The target is a ParB/Sulfiredoxin domain-containing protein from Tupanvirus.

Target sequence: MPQTFSNNHSVYSVDMMFAYLKSNNHPITKIFVQEYLDVLEYPGWGDPSKNIYYSAIDVINNPMKYKDDFKRILKADLSYPIIISADGFIVDGVHRLTKAYLEKIPQIKAYVFNEELMVKFKIADKTFDVWEKIDNMPIYEIISLYTERFCN

Starting minibinder sequence: MFKFDFDFDDDDRNLRKIALGVFVLLFDALVEDGGFDPEEAIEELEALAASFKNPRLRRIFKKIVDFLEALFLDRRHSDDDDRRRFRPRR

Predicted complex (target, then binder):
Amino acid sequence: MPQTFSNNHSVYSVDMMFAYLKSNNHPITKIFVQEYLDVLEYPGWGDPSKNIYYSAIDVINNPMKYKDDFKRILKADLSYPIIISADGFIVDGVHRLTKAYLEKIPQIKAYVFNEELMVKFKIADKTFDVWEKIDNMPIYEIISLYTERFCN
Amino acid sequence: MFKFDFDFDDDDRNLRKIALGVFVLLFDALVEDGGFDPEEAIEELEALAASFKNPRLRRIFKKIVDFLEALFLDRRHSDDDDRRRFRPRR
Repeated sequence: MPQTFSNNHSVYSVDMMFAYLKSNNHPITKIFVQEYLDVLEYPGWGDPSKNIYYSAIDVINNPMKYKDDFKRILKADLSYPIIISADGFIVDGVHRLTKAYLEKIPQIKAYVFNEELMVKFKIADKTFDVWEKIDNMPIYEIISLYTERFCN
Repeated sequence: MFKFDFDFDDDDRNLRKIALGVFVLLFDALVEDGGFDPEEAIEELEALAASFKNPRLRRIFKKIVDFLEALFLDRRHSDDDDRRRFRPRR
């Protein structure tokens, strides 16, 4: 399955973002953990098929219930920059953000993508059937789109 | 009146699909059958991509190899991969 990020309007390929970062020296910045505390409360983890939703704060407050995510927080490597979208959302790195929060680290490294790049990472409009489409999208289709958009 | 608007985009798209298929099959063969670890396999594919004299082919193949490298080597440093991630349909 492809790794994705979505906002209210569009679905983007995180796989393309990693490929772009591999091929390009995109600048690294630092972000303040305190500016992203609302992310820790967002229930973006779980299993929708079982109607299970939880947040990073839920994991912190009950590590034994959420052992796998707590383990991933403890093992997170802060030397790898997180990824932030043009509209300010964390695309990848919520376990790293959570680790920094727990360890009282005030800033972490991030790649921030602008709108021009986000357009190139887009793979779908957010329609009523988009998650069925994404679940059935082969990674080879994403690689093909990537080479079309970034091969000049 | 002249309106030929080929076919150049379609040819490139087909070339990319064929190259992608070949590079993925080579990666799998090197790792599964050849005893390469994924880093060694990527190094061989980078060398193969760089060996083409046609600069258009080199660009296409390099982008494919860069994507495969990111997918198989660099993605393992992601802590939010799709294993537990979802976007609920509100």

All structures and binding effects described here, however plausible, were computed rather than measured.

## Trial 1: Leu71 and Arg75

With lysine in place of the binder's Leu71 and threonine in place of Arg75, predicted binding was unchanged. Lys71, in the third helix, formed a salt bridge with target Asp15, which leucine had only grazed. Thr75, in the C-terminal loop, lost arginine's bridge to that same aspartate and its hydrogen bond to target Gln3. The pose shifted, and gain and loss may have cancelled. The starting design remained the parent.

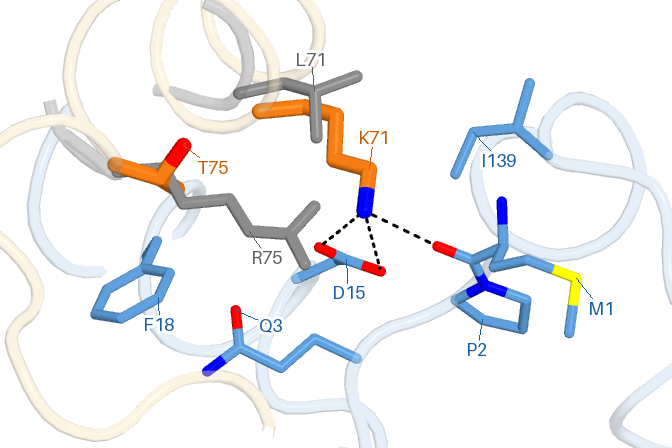
Lys71 and Thr75 with target Gln3, Asp15 and Ile139; in close-ups, old side chains are gray, new ones orange and target residues blue. These views use one predicted model apiece and draw its polar contacts as dashes; the text follows the consensus of the predictions, so the two can differ.

## Trial 2: Phe67 and Arg84

Predicted affinity fell sharply with leucine in place of Phe67 and lysine in place of Arg84. No reliable complex could be modelled. From the third helix, Phe67 had packed against two target helices, at Asp15, Met16 and Ala19 and at Ile142, Ile143 and Tyr146. Loop residue Arg84 had hardly met the target, so losing the ring is the likelier cause.

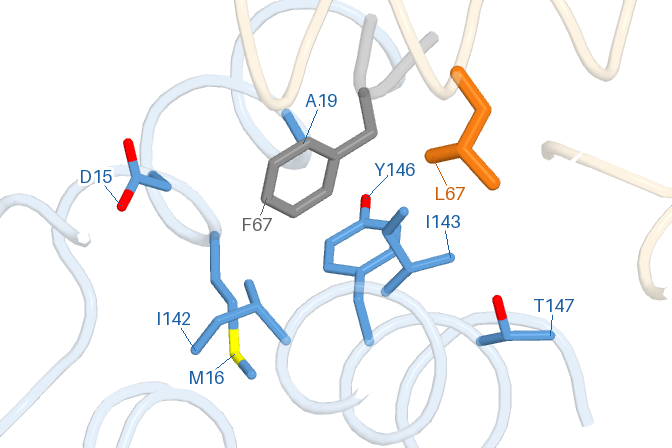
Leucine in place of Phe67, with target Met16, Ala19, Ile143 and Tyr146.

## Trial 3: Phe86

Tyrosine in place of Phe86 ranked level with the parent. This binder loop residue went from brushing target Gly44 to packing against it and Tyr53, without evident benefit.

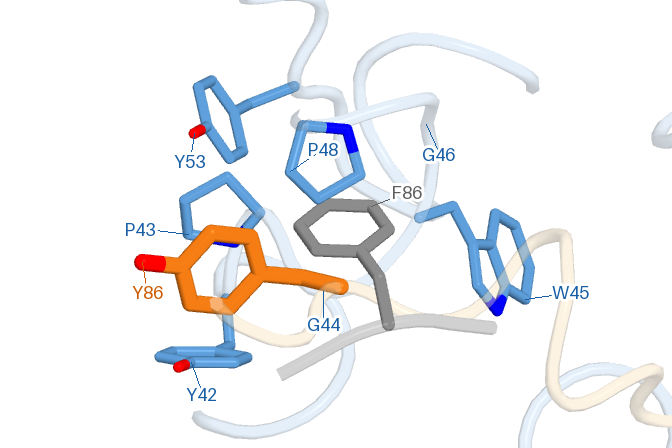
Tyrosine in place of Phe86, with target Gly44 and Tyr53.

## Trial 4: Asp82 and Arg84

Glutamate in place of Asp82 and isoleucine in place of Arg84 left predicted affinity about the same. Neither loop position made more than a glancing contact, before or after. Binder Asp81 lost its salt bridge with target Arg72, suggesting that this pairing was dispensable.

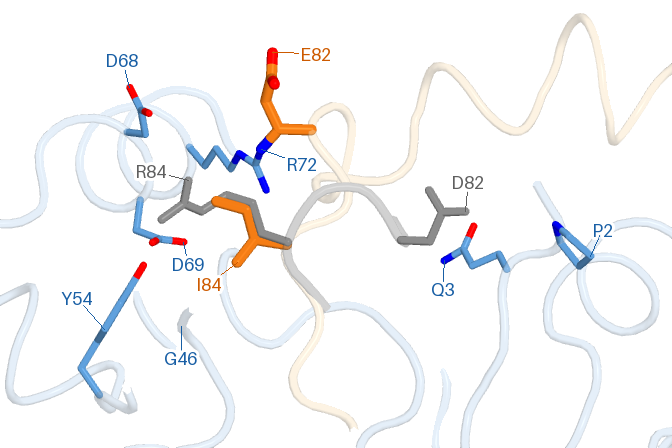
Glu82 and Ile84, with target Gly46 and Arg72.

## Trial 5: Lys63

Predicted binding held steady with asparagine in place of Lys63, in the binder's third helix. Lysine had lain against target Tyr146, Phe150 and Cys151, while the shorter asparagine packed only on Cys151. The extra reach apparently contributed little.

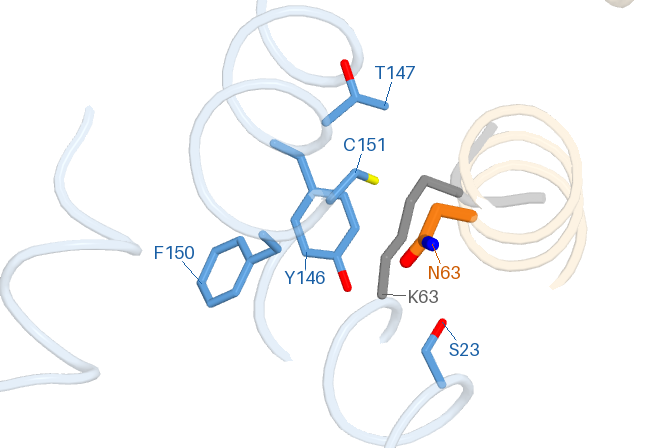
Asparagine in place of Lys63, with target Tyr146, Phe150 and Cys151.

## Trial 6: Lys63 and His77

A design with alanine in place of Lys63 and asparagine in place of His77 ranked better and became the parent. Ala63 only skimmed target Tyr146, Thr147 and Cys151, and loop residue Asn77 gave up histidine's hydrogen bond and packing with target Tyr80. Alanine favors helices, which may have helped, but these thinner contacts do not explain the gain, and neither mutation was tested alone.

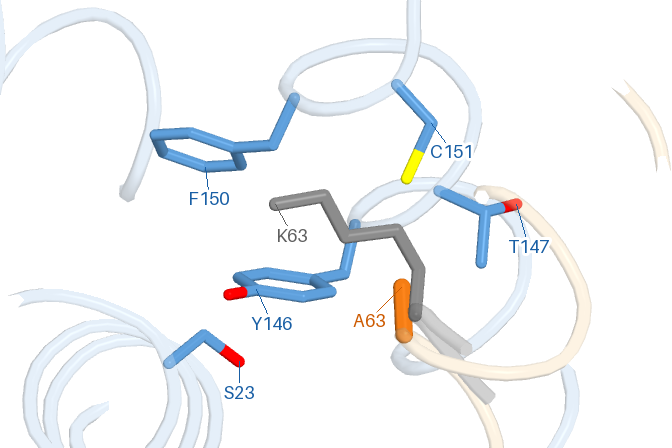
Alanine in place of Lys63, with target Tyr146, Thr147 and Cys151.

## Trial 7: Arg85

Histidine in place of Arg85 made no appreciable difference to predicted binding. In the binder's loop, arginine had lacked a stable partner, and histidine merely brushed target Gly44.

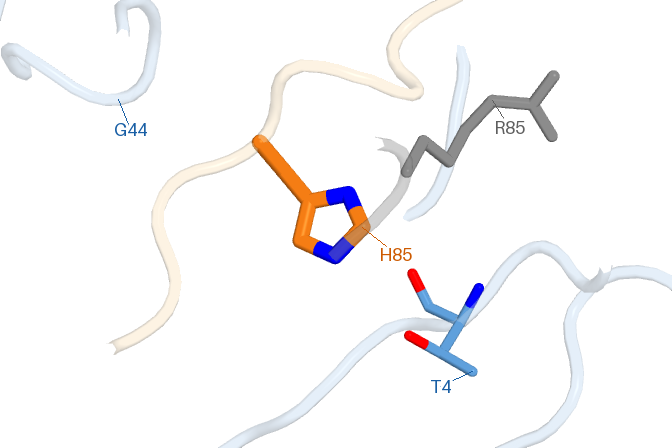
Histidine in place of Arg85, with target Thr4 and Gly44 and the old binder superposed on the new pose.

## Trial 8: Ala70 and Arg76

Predicted binding was reduced by leucine in place of Ala70 together with glutamine in place of Arg76. Leu70, in the third helix, packed on target Phe18 and Ala19 as alanine had, but the pose shifted and binder Asp79 lost a hydrogen bond to the backbone of target Arg96. Since loop position 76 had no lasting contact in either form, crowding by leucine is a plausible cause.

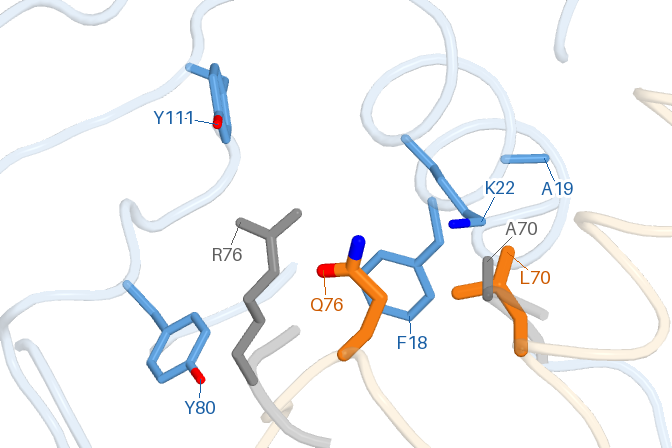
Leu70 and Gln76, with target Phe18, Ala19 and Lys22.

## Trial 9: Phe67 and Asp80

The combination of histidine in place of Phe67 and asparagine in place of Asp80 ranked far worse. It yielded no dependable binding mode. Loop residue Asp80 had touched the target only lightly in the parent, so suspicion falls on position 67, where a smaller, polar ring would suit the largely hydrophobic site poorly.

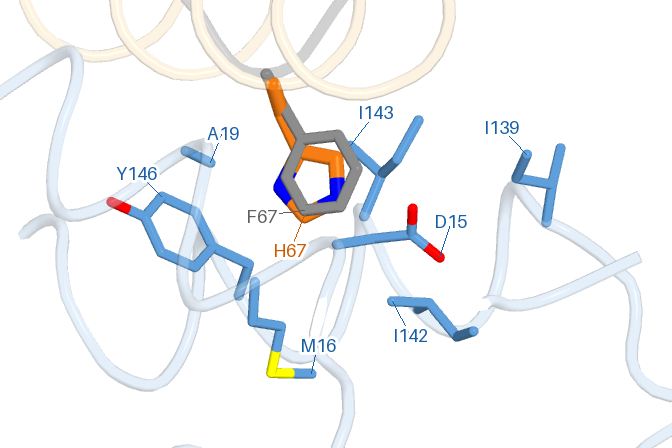
Histidine in place of Phe67, with target Met16, Ile142, Ile143 and Tyr146.

## Trial 10: Arg56

With glutamate in place of Arg56, the ranking hardly moved. This third-helix residue lost its faint contact with target Cys151 and Asn152, and the charge reversal was probably tolerated because it lay at the interface's edge.

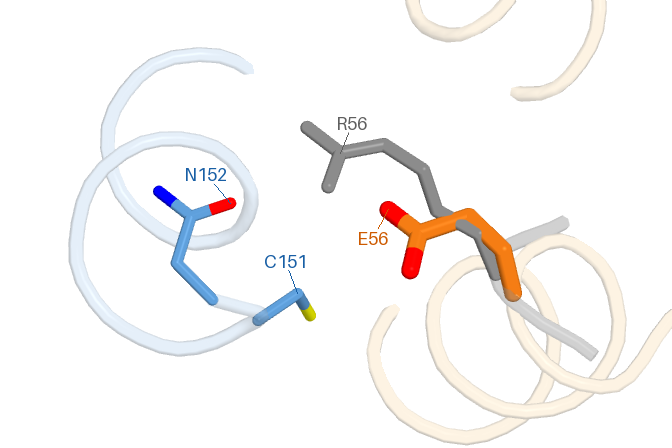
Glutamate in place of Arg56, with target Cys151 and Asn152.

## Trial 11: Gly21 and Leu71

Predicted affinity rose with alanine in place of Gly21 and arginine in place of Leu71, and both mutations were carried forward. In the binder's first helix, Ala21 packed on target Tyr140, where glycine had made no lasting contact, and nearby Val24 and Leu25 gained packing on target Ile143 and Tyr140, respectively. Arg71 kept leucine's contact with target Ile139 and added a salt bridge to Asp15. Unlike in trial 1, binder Arg75 was retained. Either mutation, or both, could account for the gain.

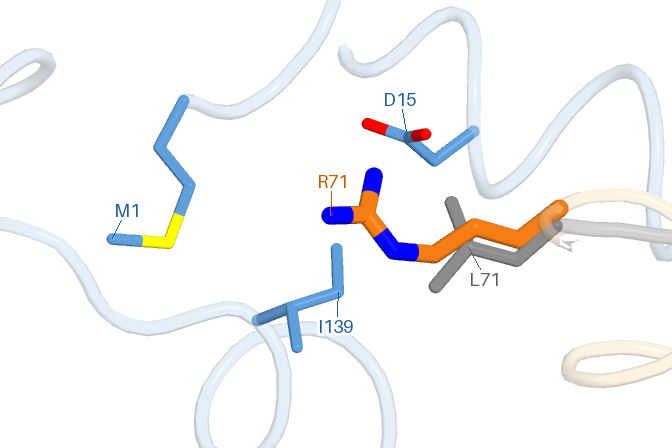
Arginine in place of Leu71, with target Met1, Asp15 and Ile139.

## Trial 12: Ala21 and Glu69

Serine in place of Ala21, paired with tryptophan in place of Glu69, left predicted binding essentially unchanged. The pose shifted, and binder positions 21, 24 and 25 lost their packing on target Tyr140. Trp69, in the third helix, still lay against target Lys22 but could not keep glutamate's salt bridge. A new bridge between binder Arg89 and target Asp135 may have compensated.

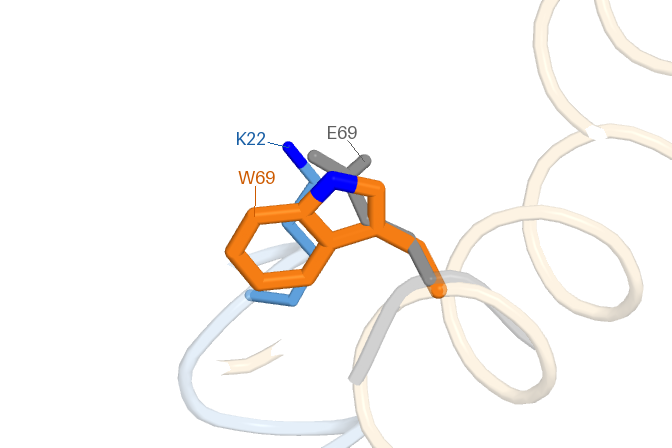
Tryptophan in place of Glu69, with target Lys22.

## Trial 13: Ala63 and Pro88

Glutamate in place of Ala63 and leucine in place of Pro88 greatly reduced predicted binding. Glu63 packed on target Cys151, while loop position 88 traded slight contacts with target Ser6 and Tyr42 for one with Pro48. Binder Ala21, Val24 and Leu25 lost packing on target Tyr140 or Ile143, but similar losses had been tolerated in trial 12. An acid near a hydrophobic patch, or a loop loosened by losing proline, might be responsible.

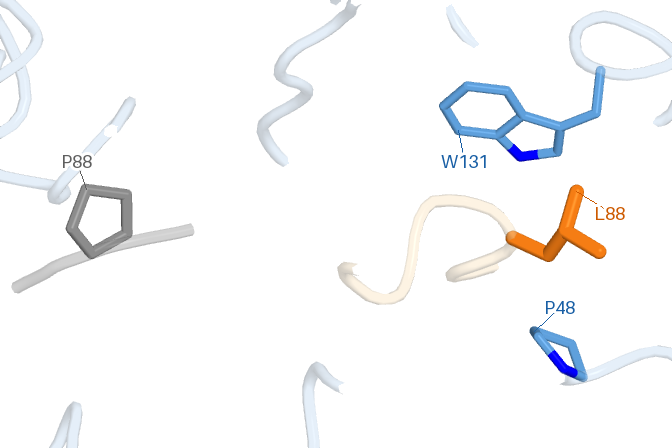
Leucine in place of Pro88, with target Pro48 and Trp131 and the old binder superposed on the new pose.

## Trial 14: Asp66 and Phe67

With asparagine in place of Asp66 and threonine in place of Phe67, predicted affinity fell steeply. The complex could not be modelled with confidence. In the parent, Asp66 had packed on target Lys22 and hydrogen-bonded to Ser23. Losing its charge may have mattered, but threonine is probably too small to span the two target helices as phenylalanine did.

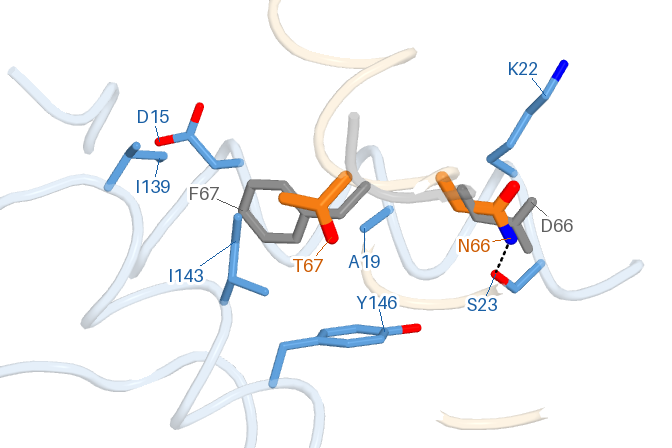
Thr67 and Asn66, with target Ala19, Lys22, Ser23, Ile143 and Tyr146.

## Trial 15: Leu20

Serine in place of Leu20 ranked far better, giving a new parent. Leucine, in the binder's first helix, had packed on target Ile143 and Ser144. Serine kept both contacts, added target Tyr140 and hydrogen-bonded to the backbone of Ser144. One turn away, binder Arg16 gained packing and hydrogen bonds with target Thr147. The small polar side chain probably let the helices sit more snugly, outweighing some lost packing by binder Val24, Leu25 and Asp66.

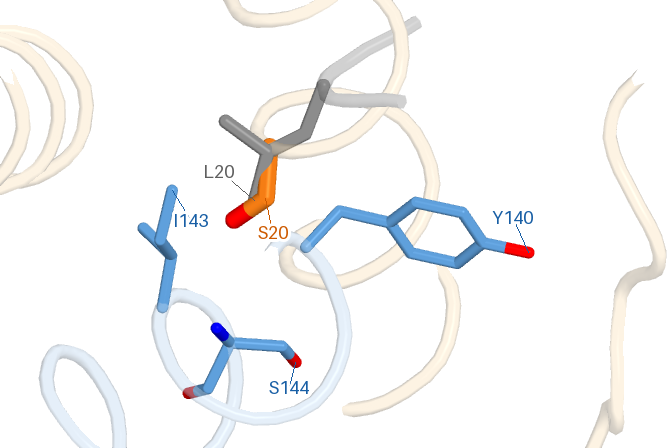
Serine in place of Leu20, with target Tyr140, Ile143 and Ser144.

## Trial 16: Arg75 and Arg89

Predicted binding stayed level with glutamine in place of Arg75 and phenylalanine in place of Arg89. Neither loop arginine had a stable partner in the parent. Gln75 hydrogen-bonded to target Gln3 and packed on Phe18, while Phe89 grazed target Tyr42 and Lys126. Once more, added loop contacts brought no evident advantage.

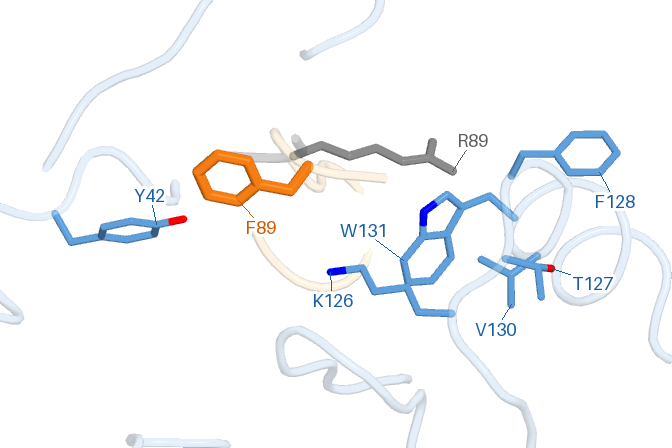
Phenylalanine in place of Arg89, with target Tyr42 and Lys126.

## Final design and target preferences

The best design came from trial 15 and carried Ser20, Ala21, Ala63, Arg71 and Asn77. It ranked far better than the start, with a confidently predicted interface.

Final sequence: MFKFDFDFDDDDRNLRKIASAVFVLLFDALVEDGGFDPEEAIEELEALAASFKNPRLRRIFKAIVDFLEARFLDRRNSDDDDRRRFRPRR

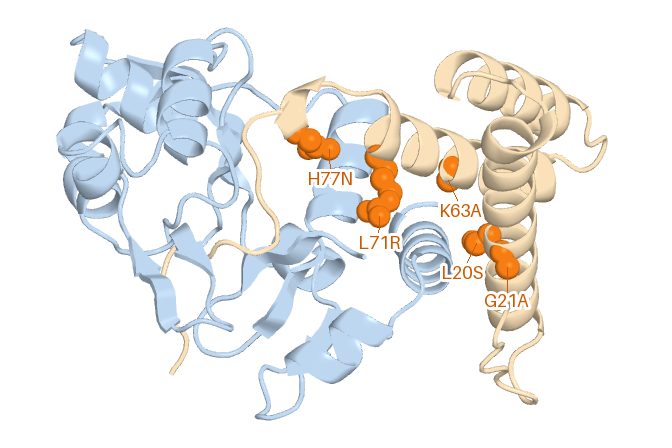
The final complex, with the target pale blue, the binder pale orange and side chains differing from the start as orange spheres.

The predictions favor a binder whose first and third helices cover the target helices bearing Asp15 to Ser23 and Ile139 to Glu148. A large hydrophobic ring at binder position 67 appears central: every replacement of phenylalanine ranked far worse, although each came with a second mutation. The clearest gain came from a small hydrogen-bonding residue at position 20, facing target Ser144, with binder Arg16 engaging target Thr147. Alanine at 21 against target Tyr140, arginine at 71 beside target Asp15, alanine at 63 and asparagine at 77 are also favored, but only on evidence from paired mutations.

On similarly paired evidence, the predictions discourage bulk at binder position 70, and glutamate at 63 combined with leucine at 88. Position 56 and much of the C-terminal loop tolerated change, and extra loop contacts alone did not raise predicted affinity.